What makes a better minibinder for a DUF2240 family protein

The target is a DUF2240 family protein from a Euryarchaeota archaeon; the sequence shown may be one domain of it.

Target sequence: MTSELSKCLSILFRQKGKDVLSEREFVYAVSMDLHWFPPKDAQRLLEISLKKGLLTLNQGLLSPAFELSEDSIQLDYRPPKQMIAAADTGKTRGDNLFLELVRKISASSKLPKKEIVSSINRTQDKMGVDAEVAALVIARGLGIEIGEDIVRVEEEIRCRKQ

Starting binder, a 70-residue minibinder: SPPSPRERAYMAEIRILLYQAREQRSEERIEVNFEEARAVLDELSPELKRRLQPVVEREMEEIRRAFRNQ

Predicted structure:
Amino acid sequence: MTSELSKCLSILFRQKGKDVLSEREFVYAVSMDLHWFPPKDAQRLLEISLKKGLLTLNQGLLSPAFELSEDSIQLDYRPPKQMIAAADTGKTRGDNLFLELVRKISASSKLPKKEIVSSINRTQDKMGVDAEVAALVIARGLGIEIGEDIVRVEEEIRCRKQ
Amino acid sequence: SPPSPRERAYMAEIRILLYQAREQRSEERIEVNFEEARAVLDELSPELKRRLQPVVEREMEEIRRAFRNQ
């Protein structure tokens, strides 16, 4: 994940052709020029990059604290949707995914959320998998279509474990 | 012919289950994850299942071997 974050920042600075960006330029480039993330997420990316020491801020100008990647010219590059949540190391986005899966399963099955969570816990005990993976297993067993959520879970698990 | 969006999602689920199996601390849990991955394979079209099953089974054997060699 840190390597993906540094790759993302390398591509950003290379695409802009600049060694430094103001905070405003950074947010605008991520959100409006490249269309990678909405402005709030672009601001969060900036904050995380500073916190992890990948960017330095000096007199209003951001610069990379690492040597930019040689392969940063990828015109079709888009960062993973889950990169910001995983880099944050908090459970904010992972917690939201889990709760969303429980809500969807509960609504589709008409079972109480408490019962779904209990089933998830039992599945985790049996299989040793993460809660979101157990939710996918339960949804399949109930015949609930969650194809888009499977891709989101894959991204979350990969971000969490790298 | 390329897999449909639904089939790609199922392929992703198989990858997730094999990834989770690699992290287990017992062969029993590894095999439970493998059983679920096979159940997902059974939901694919016969053509896609035929193409993927040898690949999935090979990876399962690699996971078993890696676990036993720890």

Every structure and binding effect described here was computed; none was measured in the laboratory.

1. The first mutant carried E13D. Glu13 sits on the binder's first helix, where it formed a salt bridge with the target's Arg140 and packed against the target's Ile150. Asp has the same negative charge on a side chain one carbon shorter. The replacement was predicted to destabilize the complex strongly, so the starting design remained the parent sequence. Yet Asp13 was modelled with the same salt bridge and the same packing on Ile150. The contacts therefore don't explain the large predicted loss, though the shorter reach of Asp may have made them harder to hold.

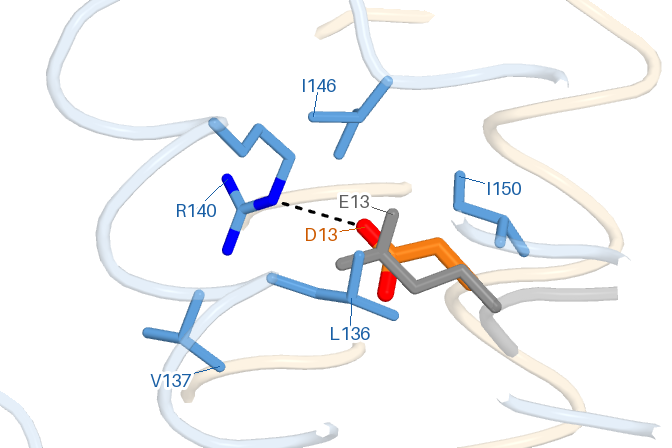
Close-up of E13D, with the old side chain in gray, the new one in orange and the target's Leu136, Val137, Arg140, Ile146 and Ile150 in blue. The close-ups each come from a single predicted structure, whose polar contacts are dashed; some don't hold up in repeat predictions, and the text doesn't count them.

2. The next mutant combined I16K, Q24Y and E43Y. In the parent sequence, the binder's Ile16, on helix 1, packed against the target's Val133, Val153 and Glu154. Gln24, in the loop between the binder's helices, hydrogen-bonded to the backbone of the target's Gly128. Glu43, on helix 2, paired with the target's Arg140. With all three replaced, predicted affinity fell sharply, and the parent sequence was kept. None of the new side chains could be placed reliably in the model. Putting a charged Lys where Ile had met two valines is a plausible source of trouble, but the three changes came together and the loss can't be divided among them.

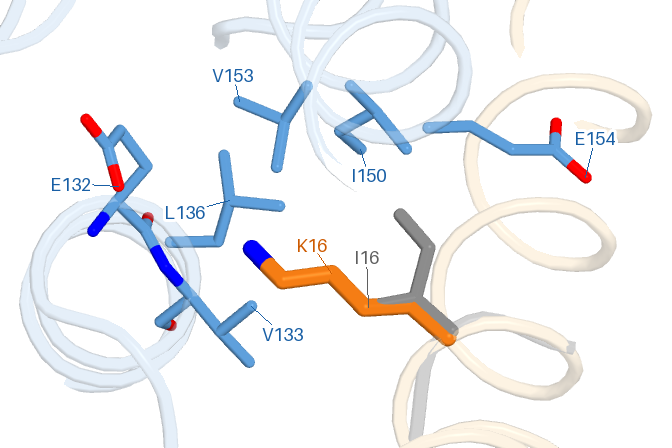
Close-up of I16K, laid onto the earlier design's pose, with the target's Glu132, Val133, Leu136, Ile150, Val153 and Glu154.

3. R6Y changed a residue near the start of the binder's first helix. Arg6 had formed a salt bridge with Glu145, in a loop of the target. Tyr is aromatic and carries no charge to answer that glutamate. The modelled interaction became much weaker, and the parent sequence stood. The position of Tyr6 was too uncertain to name any new contact. Loss of the charge pair is the likeliest reason for the drop.

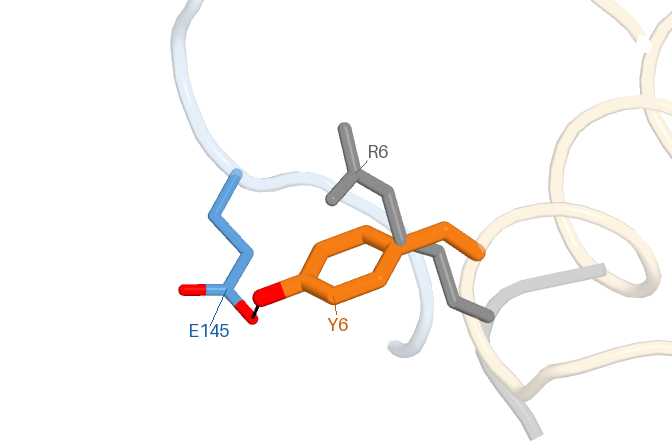
Close-up of R6Y, with the target's Glu145.

4. R15M replaced another arginine on the binder's helix 1. Arg15 formed a salt bridge with the target's Glu154, although it also lay close to the target's Arg158, which has the same charge. Met is flexible and uncharged. The result was a large predicted loss, and the parent sequence again went unchanged. Met15 kept no lasting contact with the target, and the binder's Glu13 still packed on Arg140. The likely reason is that losing the attraction to Glu154 cost more than was gained by relieving the repulsion from Arg158.

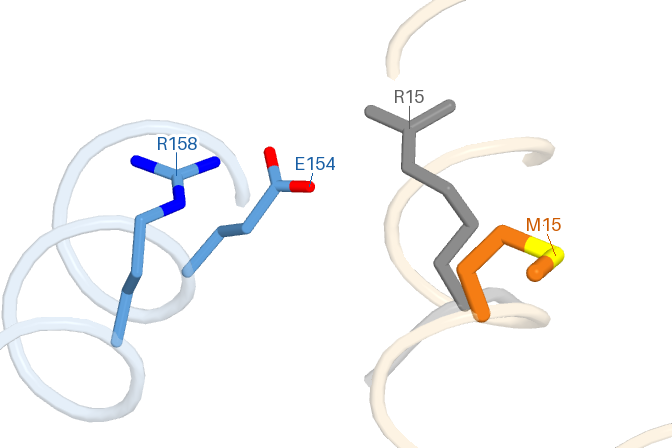
Close-up of R15M, with the target's Glu154 and Arg158.

5. E23K reversed a charge near the end of the binder's first helix. Glu23 had made only marginal contact with the target's Lys161. This replacement was predicted to stabilize the complex, a clear gain, and the mutant carrying Lys23 became the new parent sequence. The contacts don't explain why. Lys23 made no lasting contact with the target, and the binder's Tyr19 lost its packing on Lys161. By charge alone, a lysine facing a lysine would not be expected to help, so the benefit may arise away from the direct contacts.

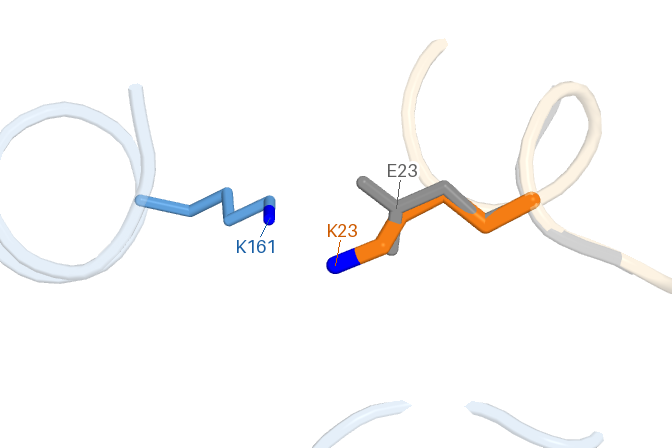
Close-up of E23K, with the target's Lys161.

6. E36M was made in the Lys23 background. Glu36, on the binder's helix 2, packed against the target's Met127 and Val137 and formed a salt bridge with Arg140. Met offers a greasy side chain of similar length but no charge. Predicted affinity fell, and Glu36 was retained. Met36 still packed on Met127 and Val137, but the salt bridge was gone, and the binder's Tyr10 no longer packed on the target's Ile150. The hydrophobic contacts apparently could not make up for the missing charge.

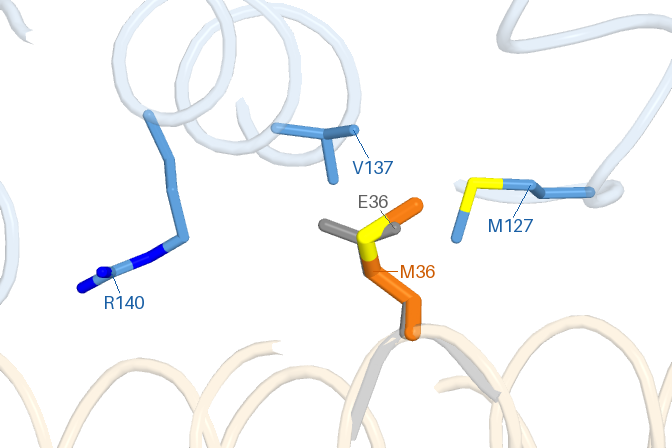
Close-up of E36M, with the target's Met127, Val137 and Arg140.

7. E13I returned to position 13, where the binder's Glu13 still paired with the target's Arg140 and packed on Ile150. Ile gives up the charge for a branched hydrophobic side chain. The modelled interaction was essentially unchanged in strength, and the parent sequence was kept. Ile13 packed on both Arg140 and Ile150. Nearby, the binder's Ile16 gained contact with Ile157 and Tyr19 with Arg158, while Ala9 lost Gly147 and Tyr10 lost Ile150. Hydrophobic packing seems to have roughly offset the lost salt bridge.

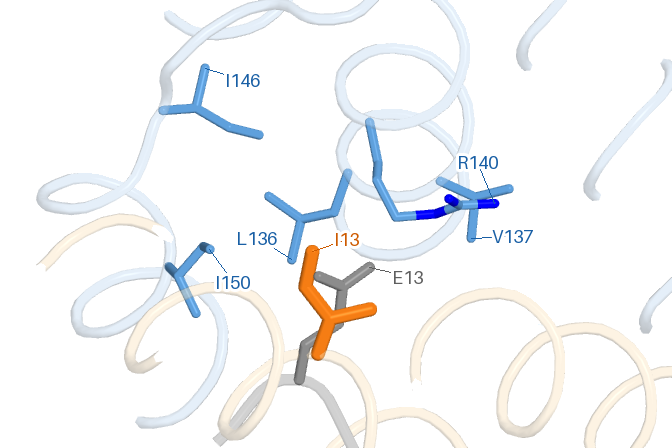
Close-up of E13I, with the target's Leu136, Val137, Arg140, Ile146 and Ile150.

8. R15M was tried again, this time with Lys23 present. Arg15 on the binder still formed its salt bridge with the target's Glu154. As in the earlier background, the replacement brought a large predicted loss, and Arg15 stayed. Met15 once more found no stable partner on the target. The binder's Asn33 gained packing on Met127, but Tyr10 lost its contact with Ile150. The repeat supports the same inference: an uncharged side chain here leaves Glu154 without its partner.

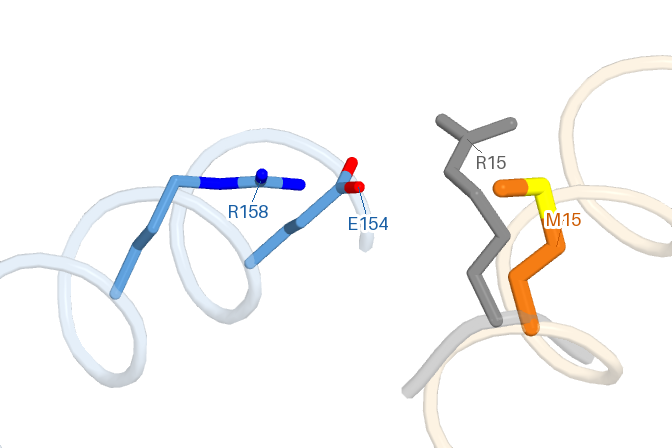
Close-up of R15M in the Lys23 background, with the target's Glu154 and Arg158.

9. V32I added one carbon to a side chain on the binder's second helix. Val32 had packed against the target's Lys126 and Met127. The mutant was predicted to bind about as well as the parent sequence, which was therefore left as it was. Ile32 touched the same two target residues, and the binder's Ile16 gained packing on Val153. The extra bulk evidently brought no new partner for residue 32 itself, which fits the flat result.

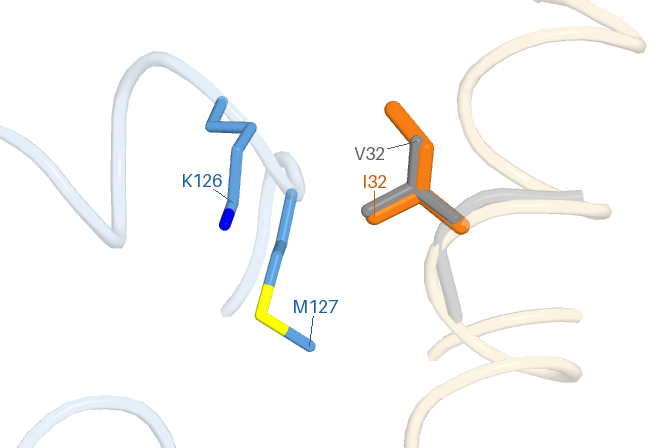
Close-up of V32I, with the target's Lys126 and Met127.

10. E13W placed a large aromatic side chain where the binder's Glu13 had paired with Arg140 and packed on Ile150. Predicted affinity barely moved, and Glu13 remained in the parent sequence. Trp13 reached widely, packing on the target's Val133, Leu136, Val137, Arg140 and Ile150, and the binder's Gln20 gained a hydrogen bond to Asp130. On the other side of the ledger, Glu36 lost its packing on Val137 and Val40 lost its packing on Arg140. The new contacts may have been paid for by the lost charge pair and by those disturbed neighbors.

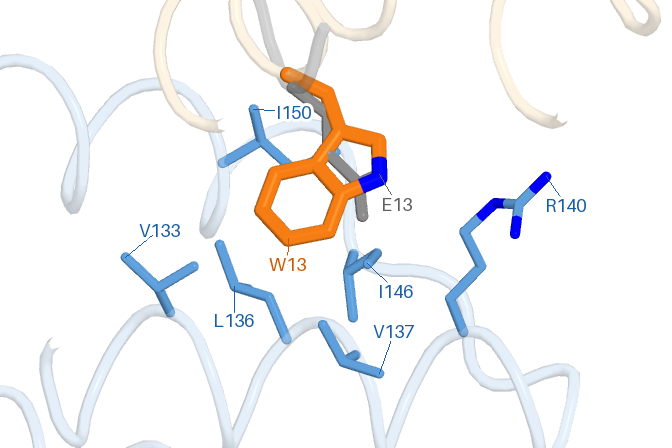
Close-up of E13W, with the target's Val133, Leu136, Val137, Arg140, Ile146 and Ile150.

11. Q24E exchanged the amide of the binder's loop residue Gln24 for a negatively charged carboxylate of nearly the same size. Gln24 had hydrogen-bonded to the backbone of the target's Gly128 and packed against that glycine. The replacement was predicted to destabilize the complex badly, and Gln24 was kept. Glu24 retained only slight contact with Met127 and Gly128, without the hydrogen bond. Elsewhere, the binder's Tyr10 lost Ile150 and Val32 lost Met127. Since size hardly changed, the added charge is the likely culprit.

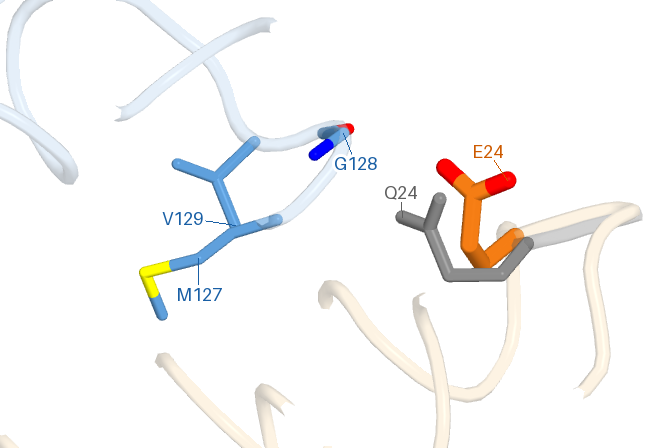
Close-up of Q24E, with the target's Met127, Gly128 and Val129.

12. A39D introduced a negative charge on the binder's helix 2. Ala39 had made only minor contact with the target's Arg140. The change was predicted to be neutral, and the parent sequence was not altered. Asp39 touched Arg140 no more than Ala39 had, and no salt bridge formed in the model. Asp may simply be too short here to make use of the opposite charge.

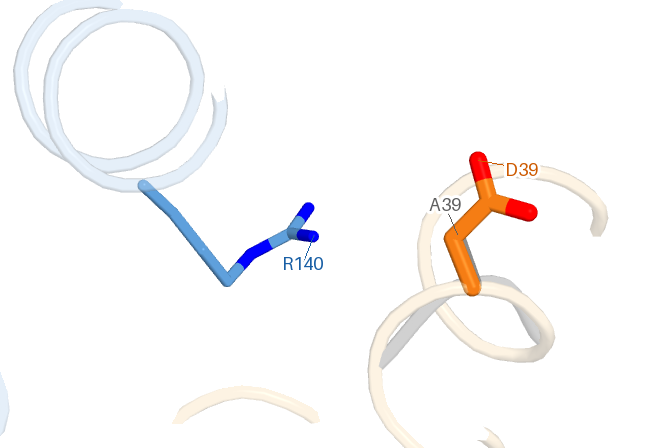
Close-up of A39D, with the target's Arg140.

13. E36L tested another uncharged side chain at position 36. The binder's Glu36 was packing on the target's Met127 and Val137 while holding a salt bridge with Arg140. A severe predicted loss followed, and Glu36 was retained. Leu36 had no reliable modelled position, so its contacts can't be described. As with E36M, the missing negative charge opposite Arg140 is a reasonable explanation, though it doesn't say why Leu fared worse than Met.

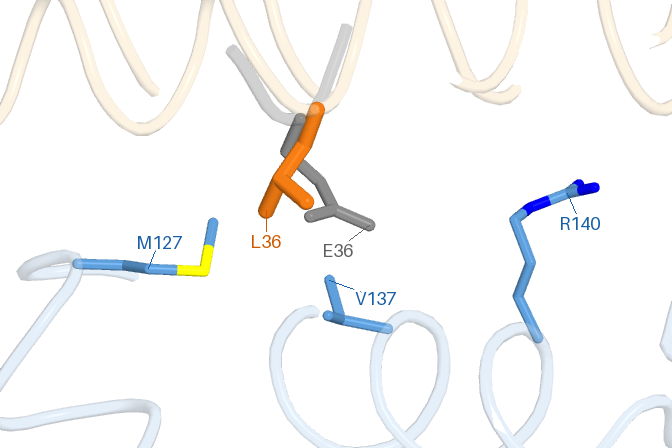
Close-up of E36L, with the target's Met127, Val137 and Arg140.

14. This mutant joined Q24N, V32A and A39E. In the parent sequence, the binder's Gln24 hydrogen-bonded to the backbone of Gly128, Val32 packed on Lys126 and Met127, and Ala39 lightly touched Arg140. Together, the replacements gave a clear predicted gain, and all three were carried forward. Asn24 hydrogen-bonded to the backbone of both Met127 and Gly128. Ala32 kept Met127 but gave up Lys126, Glu39 still made little contact with Arg140, and the binder's Asn33 gained packing on Met127. The shorter amide at position 24 may suit the loop, but the gain belongs to the trio and can't be assigned to any one member.

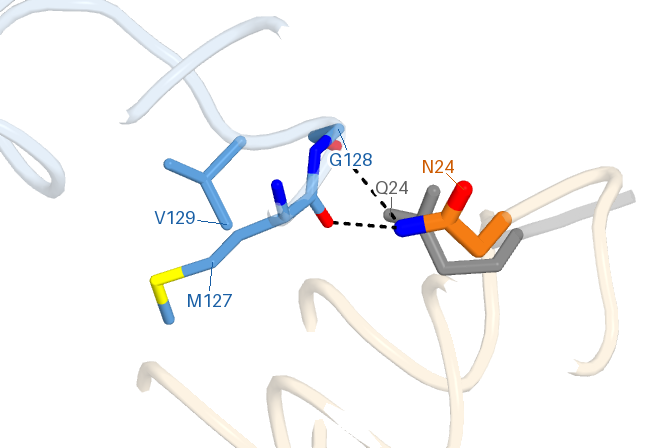
Close-up of Q24N, from the mutant that also carried V32A and A39E, with the target's Met127, Gly128 and Val129.

15. E13F was made on that new parent sequence, in which the binder's Glu13 still paired with Arg140 and packed on Ile150. Phe is aromatic and uncharged, and smaller than Trp. The modelled interaction grew clearly stronger, and Phe13 joined the parent sequence. It packed on the target's Leu136, Val137, Arg140, Ile146 and Ile150. The binder's Glu39 now formed a salt bridge with Arg140, Glu43 gained packing on that arginine, and Gln20 gained a hydrogen bond to Asp130. A likely reason is that Phe filled the hydrophobic surroundings while other binder glutamates still answered Arg140's charge.

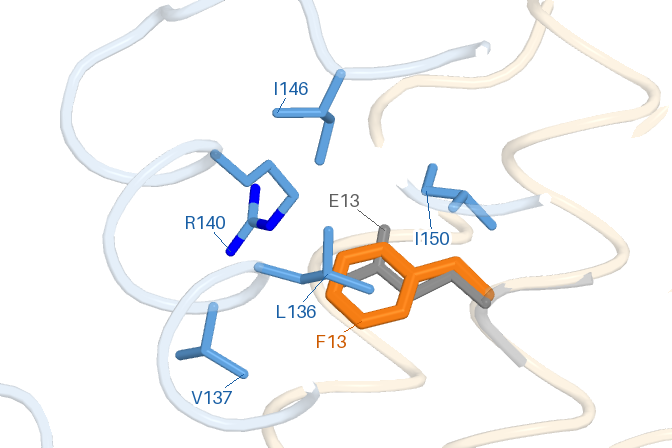
Close-up of E13F, with the target's Leu136, Val137, Arg140, Ile146 and Ile150.

16. Y19W swapped one aromatic side chain for a larger one on the binder's helix 1. Tyr19 had packed on the target's Ile157 and Lys161. Predicted affinity held level, and Tyr19 stayed. Trp19 packed on the same two residues, while the binder's Glu43 lost its packing on Arg140. With the main contacts preserved, the larger ring system seems to have offered nothing extra.

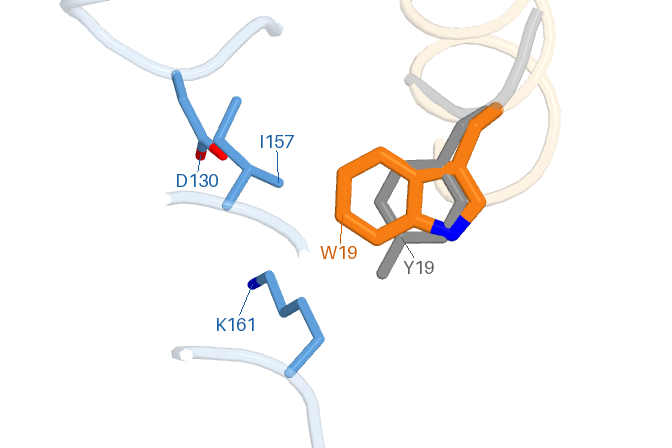
Close-up of Y19W, with the target's Asp130, Ile157 and Lys161.

17. F13T put a small, polar side chain in place of the binder's Phe13, which was packing on Leu136, Val137, Arg140, Ile146 and Ile150. It brought a predicted loss, and Phe13 was kept. Thr13 made only faint contact with Ile150. The binder's Ala9 lost Gly147, Tyr10 lost Ile150, and Tyr19 exchanged Lys161 for Arg158. Thr is probably too small to cover the hydrophobic patch that Phe had filled.

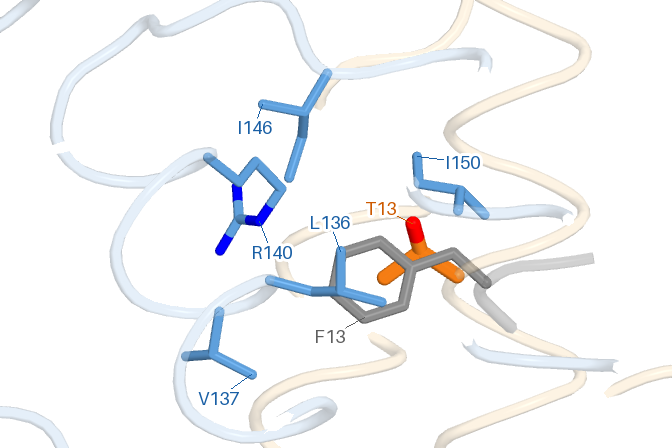
Close-up of F13T, with the target's Leu136, Val137, Arg140, Ile146 and Ile150.

The overall best was thus the mutant with Phe13. It carries E13F, E23K, Q24N, V32A and A39E relative to the starting design, and its predicted affinity is far higher.

Final binder: SPPSPRERAYMAFIRILLYQARKNRSEERIEANFEEAREVLDELSPELKRRLQPVVEREMEEIRRAFRNQ

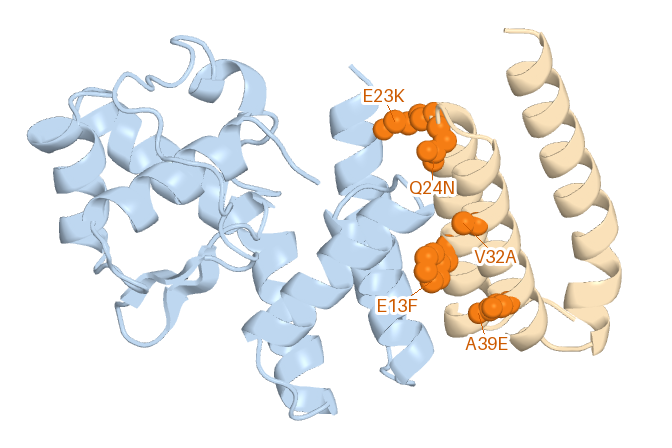
The whole final complex, with the target in pale blue, the binder in pale orange and the side chains that differ from the starting design as orange spheres.

What this target wants from a binder

The predictions favor a hydrophobic aromatic side chain at binder position 13, facing the target's Leu136, Val137, Ile146 and Ile150. Phe did best there. Ile and Trp only matched Glu, though in an earlier background, while Asp and Thr were unfavorable against their respective parents.

Around that patch, charge matters. The predictions favor keeping Arg15 opposite the target's Glu154, and Glu36 opposite Arg140; uncharged replacements at both positions were costly. Arg6 opposite Glu145 also looked important in the starting design, but that salt bridge was not among the confident contacts of the final complex, so the lesson is less secure. Glu39 may add to the pairing with Arg140, whereas Asp39 brought no gain.

In the binder's loop, position 24 appears to need a neutral amide that can hydrogen-bond to the target's backbone around Met127 and Gly128. Glu was strongly unfavorable; Asn was part of a successful trio, so its own share is unknown. Position 32 tolerated Ile, and Ala was accepted within that same trio, so bulk there does not seem essential. At position 19, Tyr and Trp were equivalent.

Lys23 is favored by the predictions, without a contact to explain it. Ile16 and Glu43 have sensible modelled partners, but were changed only in a combination that failed as a whole. The binder's Tyr10, Gln20, Arg29 and Asn33 also make modelled contacts, yet were never replaced, so their importance remains untested even by computation.

The main things to avoid are removing a charge that has an opposite partner on the target, placing a negative charge at loop position 24, and leaving the hydrophobic patch at position 13 covered only by a small polar side chain.